# Fitting an antibody to a charged strand-and-loop surface

How can a binder grip a surface where positive and negative charges lie beside exposed hydrophobic side chains? Charged groups need partners to replace the water they lose, greasy patches need cover, and exposed backbone needs hydrogen bonds at the correct angle. This is the problem posed by UPF0146 protein HA275_00930, from a Halobacteriales archaeon.

Target sequence: MHSDSTTSLLSILRPFKRLVEVGIGSRFDVAHSLSENRIIVATDIHQCNPPDGVQFVLDDICDPLLDLYSKADIIYALNLPPELHQPTLNVALQVKSKFLFTTLGNDFPEIPVRIETTPGETIYWALE

Starting antibody Fv: VH: EVQLVESGGVVVQPGGSLRLSCAASGFTLKFFRMSWVRQAPGKGLEWVSLIFSSRPRTYYADSVKGRFTISRDNSKNSLYLQMSSLRAEDTALYYCASDPPFYKPNDEYNKNVWGKGTTVTVSS VL: DIQMTQSPSSLSASVGDRVTITCQASQVISLLLNWYQQKPGKAPKLLIYDADDLFTGVPSRFSGSGSGTDFTFTISSLQPEDIATYYCQQNFNLAWTFGPGTKVDIK

Modelled complex:
Amino acid sequence: MHSDSTTSLLSILRPFKRLVEVGIGSRFDVAHSLSENRIIVATDIHQCNPPDGVQFVLDDICDPLLDLYSKADIIYALNLPPELHQPTLNVALQVKSKFLFTTLGNDFPEIPVRIETTPGETIYWALE
Amino acid sequence: EVQLVESGGVVVQPGGSLRLSCAASGFTLKFFRMSWVRQAPGKGLEWVSLIFSSRPRTYYADSVKGRFTISRDNSKNSLYLQMSSLRAEDTALYYCASDPPFYKPNDEYNKNVWGKGTTVTVSS
Amino acid sequence: DIQMTQSPSSLSASVGDRVTITCQASQVISLLLNWYQQKPGKAPKLLIYDADDLFTGVPSRFSGSGSGTDFTFTISSLQPEDIATYYCQQNFNLAWTFGPGTKVDIK
């Protein structure tokens, strides 16, 4: 079964057909669960090996391959480092995607957001 | 009047080199991920190579890796395929094509364009 | 590489029949499966992308379904102009793979 964090994220993200996860790192459970009936692209500056069904592409959000994002209904990022808040927002604006993220620890959003509190996560909506 | 027109296909000897061109008209090529796809006589479709729109990141089929190079020149609205070390099994009609879209509905850039192809024959 | 298979390799049907073609991927590819029509002497045309999305201008008798590894393409009522070879194509990895094609003829 999923943690409270995963359950909360899935309930929010399941309505979207085309999703891009920025900075997937080593946490694959959200993208993997979404991939069964959805198109999930996962990006990171480091090579990652998510399960089959998640399309991984090496990419730096600060110098992006924009066509990876141009099809997204939503861009999302989990534990997004503060220095990447604005660069990711810039990409989402350019491709007209929704954008939400979570932060690690006590990191604070560096861009304007609406806060959504769930049992497992604090969700920062940057573009609705 | 959206078009892709391939050119440069000829008869060439094994081991030879050849450069194919693909000129786009009616749309701006630089915004599209582009591929070369080939079809041997009487056979199915075989993807050859892909180049991204925003940077020259490229991908190749295993059968052509190391022998073929895809490139684009956005100032000429053109795509290219440089082929070397040609083999008999490279004989085919070569198409250039935009990647299948999965853009949001009604996006004005939601296009899938194929050329008519140019024939490469590798024969002694 | 991701291998694609199609079934059947060919079929004949009458005008008005429902036609079904299946496609299998050698690994999970989510919804990243497209369907093309190719008429003799012509370039392929995209019909369906992302498993079930109808491309602009394509008649509604064409449809697609499936996810993961198993995909289906359907012509709800076959028309004379639908004589063609139909290909599935994955673009899950950035090295596309086409299925071997299904030739559709009218009886």

All structures and outcomes here are computed predictions, with nothing measured in a lab. Numbering runs sequentially along each chain, and binder residues are marked VH or VL. Each candidate is made from the running best and compared with it.

## The VL loops on the target's strands

What happens with VL D50L, in CDR-L2? Computed binding goes down sharply. The aspartate forms a salt bridge with target R18 and rests against target I39, whereas the leucine variant has no reliable bound arrangement. Leucine could suit an isoleucine neighbor, but it cannot answer an arginine's charge, which is the likely problem.

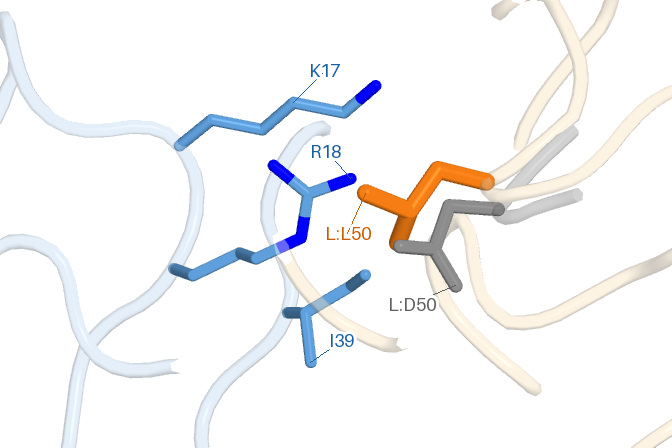
VL D50L is overlaid on the earlier pose near target K17, R18 and I39, with the old side chain gray, the new one orange and target residues blue. Dashes in these pictures mark polar contacts in a single prediction; the text follows the consensus of the predictions, so the two can differ.

Does VL D50Y fare differently? It too is computed to be strongly unfavorable, and the complex is again uncertain. Tyrosine can hydrogen bond, but it is bulky and neutral. Both replacements give up the salt bridge to target R18, suggesting that this spot needs a negative charge.

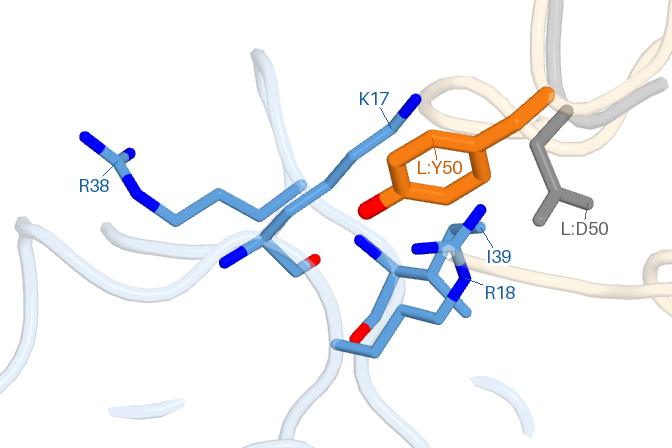
VL D50Y is overlaid on the earlier pose beside target K17, R18, R38 and I39.

What about VL F92V, in CDR-L3? This mutation is expected to hurt a great deal. The phenylalanine lies across target G53, V54 and Q55, while its backbone hydrogen bonds to Q55. With valine, no dependable placement emerges. A short, branched side chain probably cannot cover this stretch as a flat ring does.

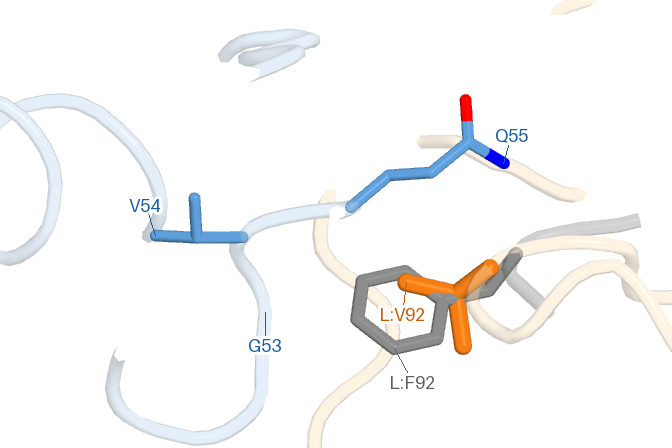
VL F92V is shown with target G53, V54 and Q55.

## The VH loops along target D59 to K71

How does VH Y103S, in CDR-H3, affect the complex? Computed binding is essentially unchanged, so the starting design remains the running best. The tyrosine leans on target S70, while the serine only grazes target R18. VH F102 takes over the contact with S70, which may explain why the tyrosine is dispensable.

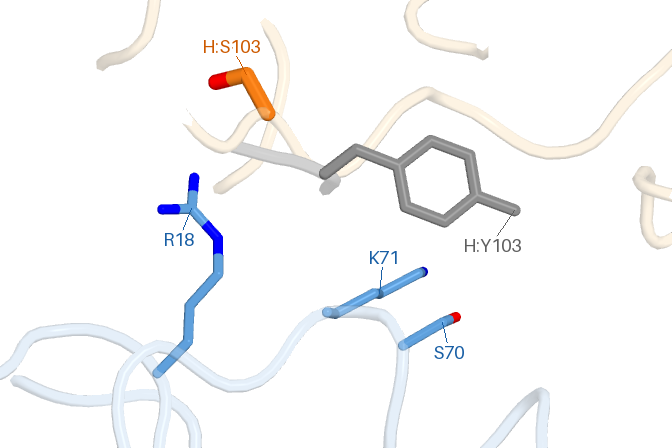
VH Y103S is shown with target R18, S70 and K71.

What if VH R55N, VH Y103V and VL L31N come together? Computed binding falls steeply. In CDR-H2, VH R55 forms salt bridges with target D59 and D63 and lies against L65. VH Y103 touches target S70, and VL L31, in CDR-L1, nestles among target K17, N37, R38 and I39. The variant cannot be placed with confidence. Losing the arginine's charge or the leucine's packing could be responsible, but the effects cannot be separated.

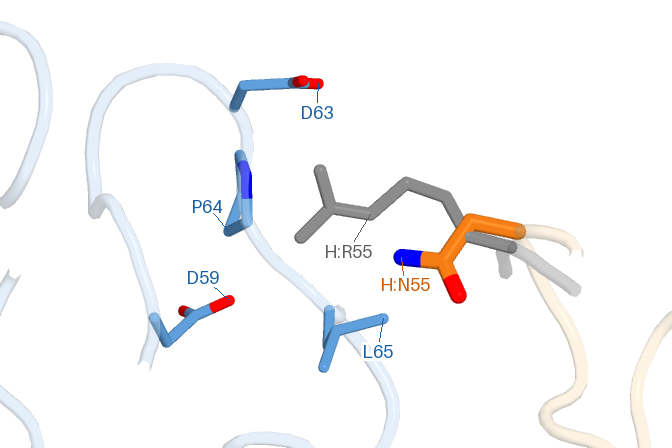
VH R55N is overlaid on the earlier pose near target D59, D63, P64 and L65.

And VH F102Q, in CDR-H3? Computed binding goes up by a large margin, and this candidate becomes the running best. The phenylalanine simply rests on target K71. The glutamine residue makes backbone hydrogen bonds with target S70 and K71, although VL S30 loses its bond to the backbone of target R38. Because the new bonds involve main-chain atoms, the gain may reflect a better-seated loop more than the amide itself.

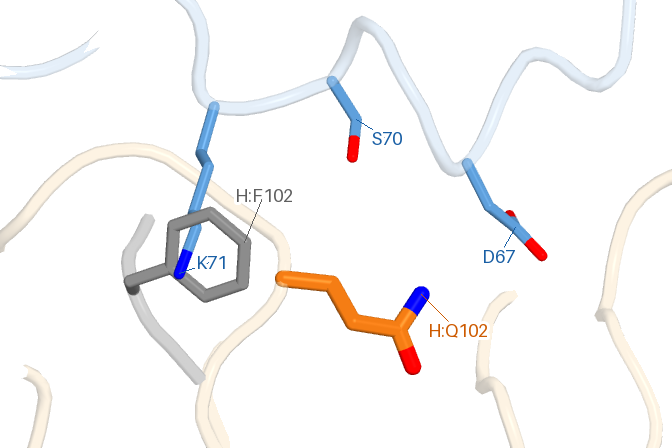
VH F102Q is shown with target D67, S70 and K71, with the old binder overlaid on the new pose.

## The VL loops around target K17 and I39

What does VL D52Y do in CDR-L2? It is computed to be about neutral and is not kept. The salt bridge to target K17 disappears, and the tyrosine finds no lasting partner. Meanwhile, VL L32 and N91 gain contacts with target Q55, and VL L94 reaches target V57. These may compensate, as may VL D53, which also pairs with K17 in the starting design. Salt bridges within one loop need not matter equally.

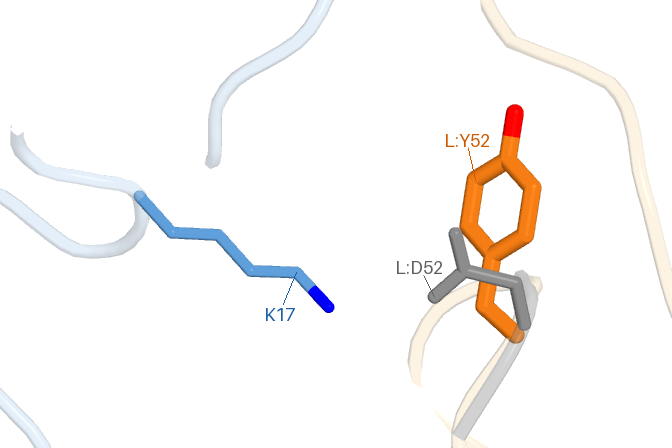
VL D52Y is shown with target K17.

How do VL S30T, L31I and L32W fare together in CDR-L1? The combination is expected to hurt. The threonine turns faint contacts into packing against target S35 and G53 and a hydrogen bond to the R38 backbone. The isoleucine keeps the leucine's partners, and the tryptophan extends beyond target I39 to V41 and Q55. Although VL V28 leaves target G53, the contacts do not readily explain the decline. Touching more of the target does not guarantee a better prediction.

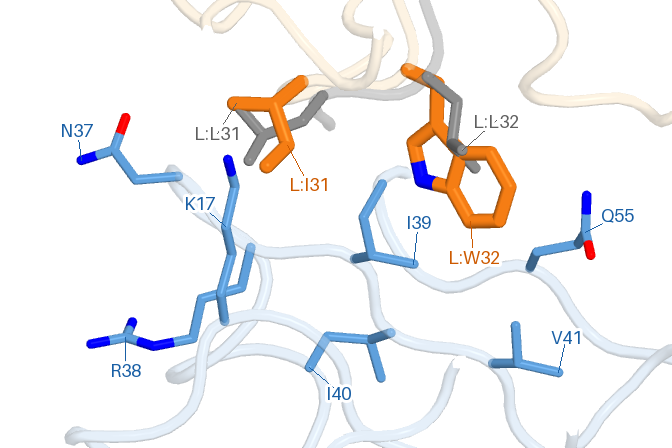
VL L31I and L32W are shown with target K17, N37, R38, I39, I40, V41 and Q55.

What follows from combining VL L31V, N91S and F92L? The set is computed to be highly unfavorable, with no trustworthy bound structure. Beforehand, VL L31 sits against target K17 and N37 to I39, VL N91 just brushes target Q55, and VL F92 covers target G53 to Q55. All three side chains shrink, plausibly loosening two neighboring patches, but no single mutation can be blamed.

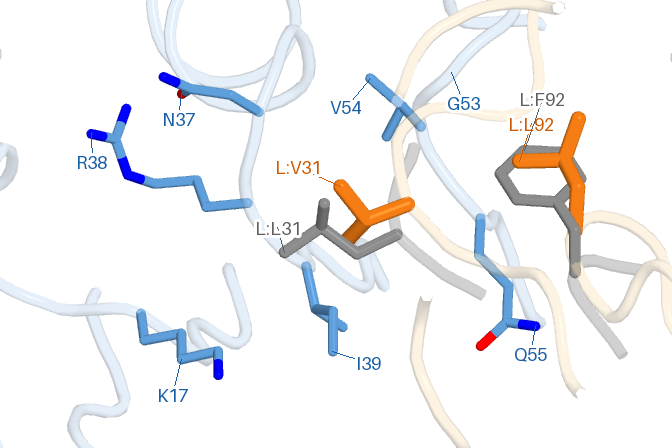
VL L31V and F92L are shown with target K17, N37, R38, I39, G53, V54 and Q55.

What about VL L32N on its own? Computed binding goes up, and the mutation joins VH F102Q in the running best. The leucine presses on target I39, which the asparagine only skims. Nearby, VL S30 gains hydrogen bonds to the backbone of target S35 and G53, and the VL D50 backbone bonds to target K17, while VL V28 loses target G53. A compact, polar residue may let its neighbors settle more closely.

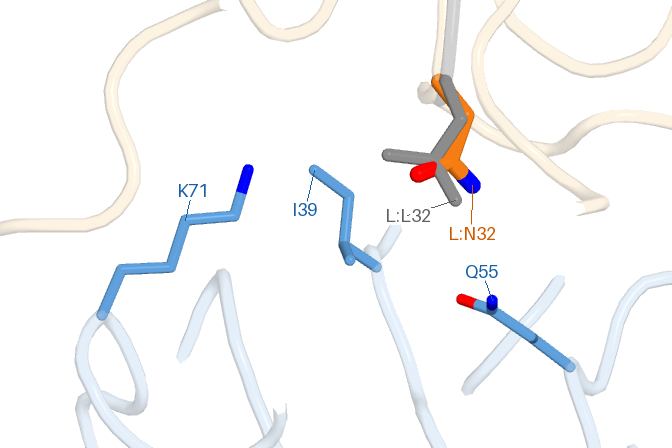
VL L32N is shown with target I39, Q55 and K71.

## CDR-H2 and CDR-H3 around target D67 and K71

How does the trio VH R55G, Q102F and K104R compare? Computed binding goes down. Glycine gives up the salt bridge to target D63 and the packing on L65. Phenylalanine trades the backbone bonds to target S70 and K71 for simple contact with S70. Where the lysine bonds to the backbone of target A72, V95 and K96, arginine reaches only V95. VH S54 also loses its bond to target L66. Undoing the earlier gain at VH 102 probably contributes, though any of these losses could matter.

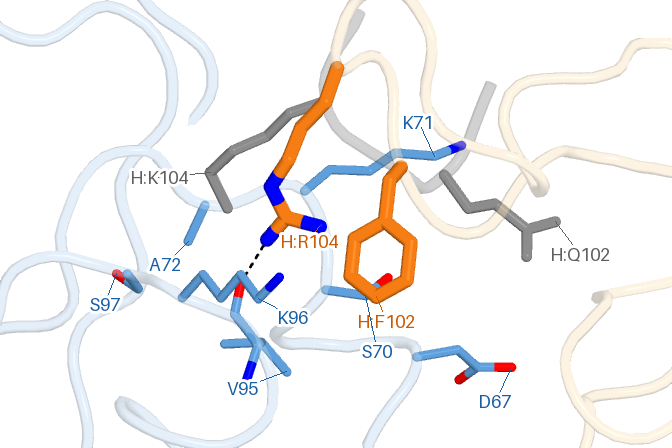
VH K104R and Q102F are shown with target D67, S70, K71, A72, V95, K96 and S97.

What happens with VH P101W, in CDR-H3? It is computed to be favorable and is carried forward. The proline hardly meets target K71, whereas the tryptophan's backbone hydrogen bonds to it, and VH Q102 gains a bond to target D67. Proline restricts a loop's shape and has no backbone NH, so removing it may matter more than adding the large ring.

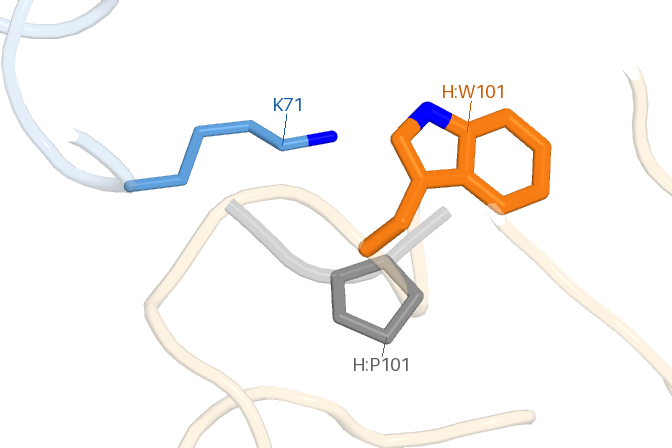
VH P101W is shown with target K71.

What does one extra methyl group do in VH S53T, in CDR-H2? It is expected to hurt. Threonine keeps both the side-chain and backbone hydrogen bonds to target D67 and adds packing there. Next door, however, VH S54 loses its contacts with target L66 and its backbone bond to D67. The methyl may nudge this closely fitted loop out of position.

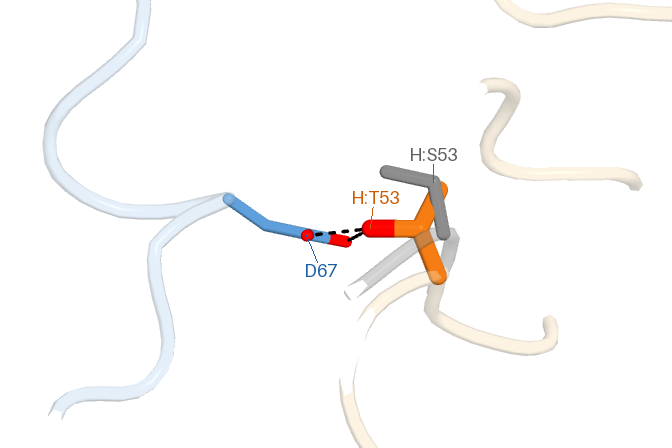
VH S53T is shown with target D67.

## Where VL and VH meet over the target

How does VL F92N fare in CDR-L3? Computed binding goes down. Asparagine keeps the backbone hydrogen bond to target Q55, and VL N91 adds another, but the packing across target G53, V54 and Q55 is gone. Together with the valine result, this suggests that the broad ring supplies something hydrogen bonds cannot replace.

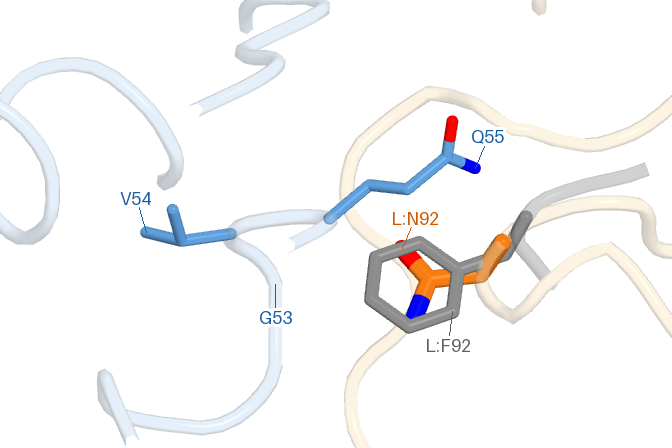
VL F92N is shown with target G53, V54 and Q55.

What comes of VH R33M together with VL S30G and L94F? Computed binding goes up, and all three enter the running best. In CDR-H1, methionine exchanges the arginine's salt bridge and hydrogen bond with target D67 for packing. In CDR-L1, glycine gives up hydrogen bonds to target S35 and G53. In CDR-L3, phenylalanine reaches target V57 and L68, where leucine only brushed Q55.

Elsewhere, VH W101 gains contact with target V41, and VL L31 forms a backbone bond with target R38, while CDR-H3 loses contacts with target S70 and A72. Covering the hydrophobic V57 and L68 is a plausible source of the gain, but the credit belongs to the set.

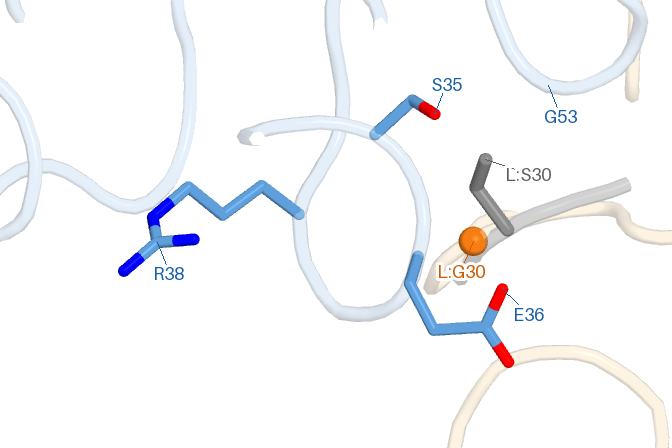
VL S30G is shown with target S35, E36, R38 and G53.

What about the framework mutation VL Y49Q? Computed binding holds about level, and the running best stands. The tyrosine only grazes target R18, and the glutamine has no stable contact. VH P105 leaves R18, while VH Y103 regains target S70 and VH K104 pairs with target D73. The position appears peripheral, with small rearrangements balancing out.

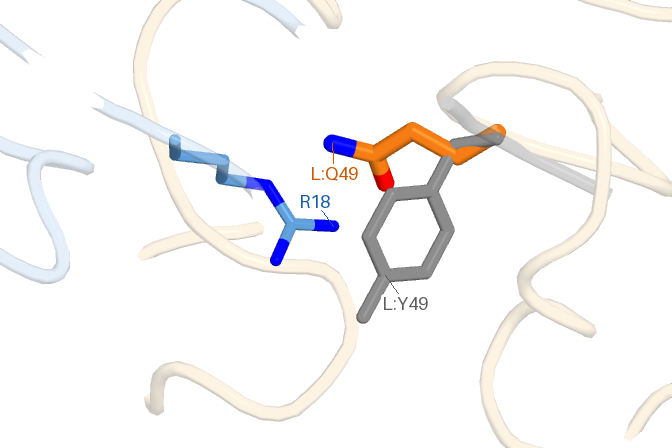
VL Y49Q is shown with target R18.

What does VH W101K do in CDR-H3? It is expected to make little difference, so tryptophan stays. The tryptophan lies against target V41 and Q55 and bonds through its backbone to K71. Lysine instead meets target S70 through packing and a backbone bond. VH D99, P100 and Y103 pick up K71 as VH K104 and VL D50 release it. That such different side chains perform alike supports the idea that leaving proline behind is what counts.

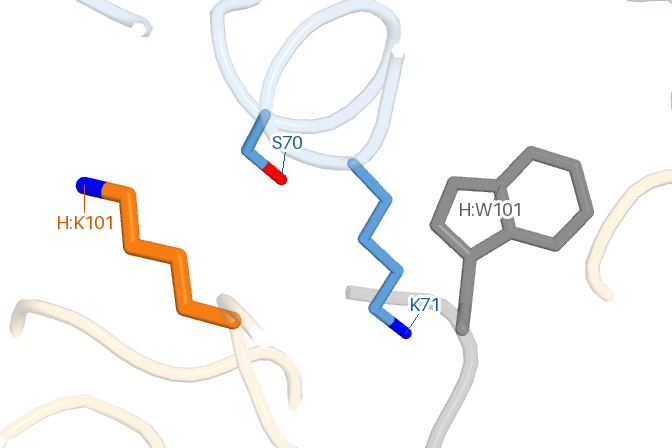
VH W101K is shown with target S70 and K71, with the old binder overlaid on the new pose.

## What the target asks of a binder

The best design overall carries VH R33M, P101W and F102Q with VL S30G, L32N and L94F. Its computed binding is far above that of the start, and its interface is predicted with confidence.

Final Fv: VH: EVQLVESGGVVVQPGGSLRLSCAASGFTLKFFMMSWVRQAPGKGLEWVSLIFSSRPRTYYADSVKGRFTISRDNSKNSLYLQMSSLRAEDTALYYCASDPWQYKPNDEYNKNVWGKGTTVTVSS VL: DIQMTQSPSSLSASVGDRVTITCQASQVIGLNLNWYQQKPGKAPKLLIYDADDLFTGVPSRFSGSGSGTDFTFTISSLQPEDIATYYCQQNFNFAWTFGPGTKVDIK

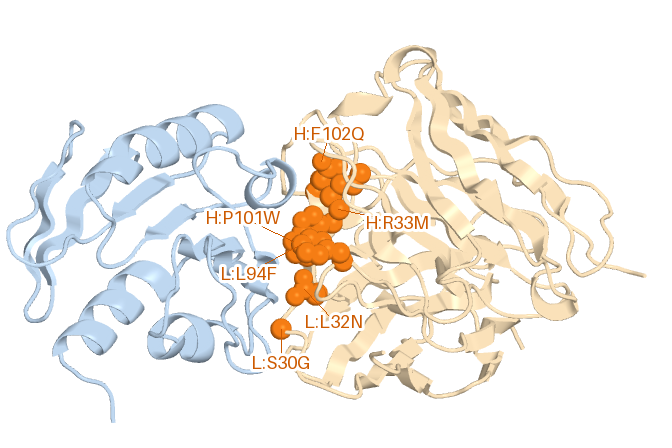
The final complex is shown with the target pale blue, the binder pale orange and the side chains that differ from the start as orange spheres.

On the VL side, the predictions favor an aspartate at VL 50 facing target R18, an aromatic ring at VL 92 over target G53 to Q55, and a compact, polar residue at VL 32 beside target I39. Leucine at VL 31 and phenylalanine at VL 94 also suit their patches in the model, though neither is tested alone.

On the VH side, they favor serine at VH 53, where CDR-H2 hydrogen bonds to target D67. Near target S70 and K71, they favor glutamine over phenylalanine at VH 102 and tryptophan or lysine over proline at VH 101. Arginine at VH 55 pairs with target D63 and seems worth keeping, although it is only replaced alongside other mutations.

VL 49, VL 52 and VH 103 each tolerate the single substitution tried. The changes that the predictions warn against are neutralizing VL D50, removing the ring of VL F92 and adding a branch at VH S53.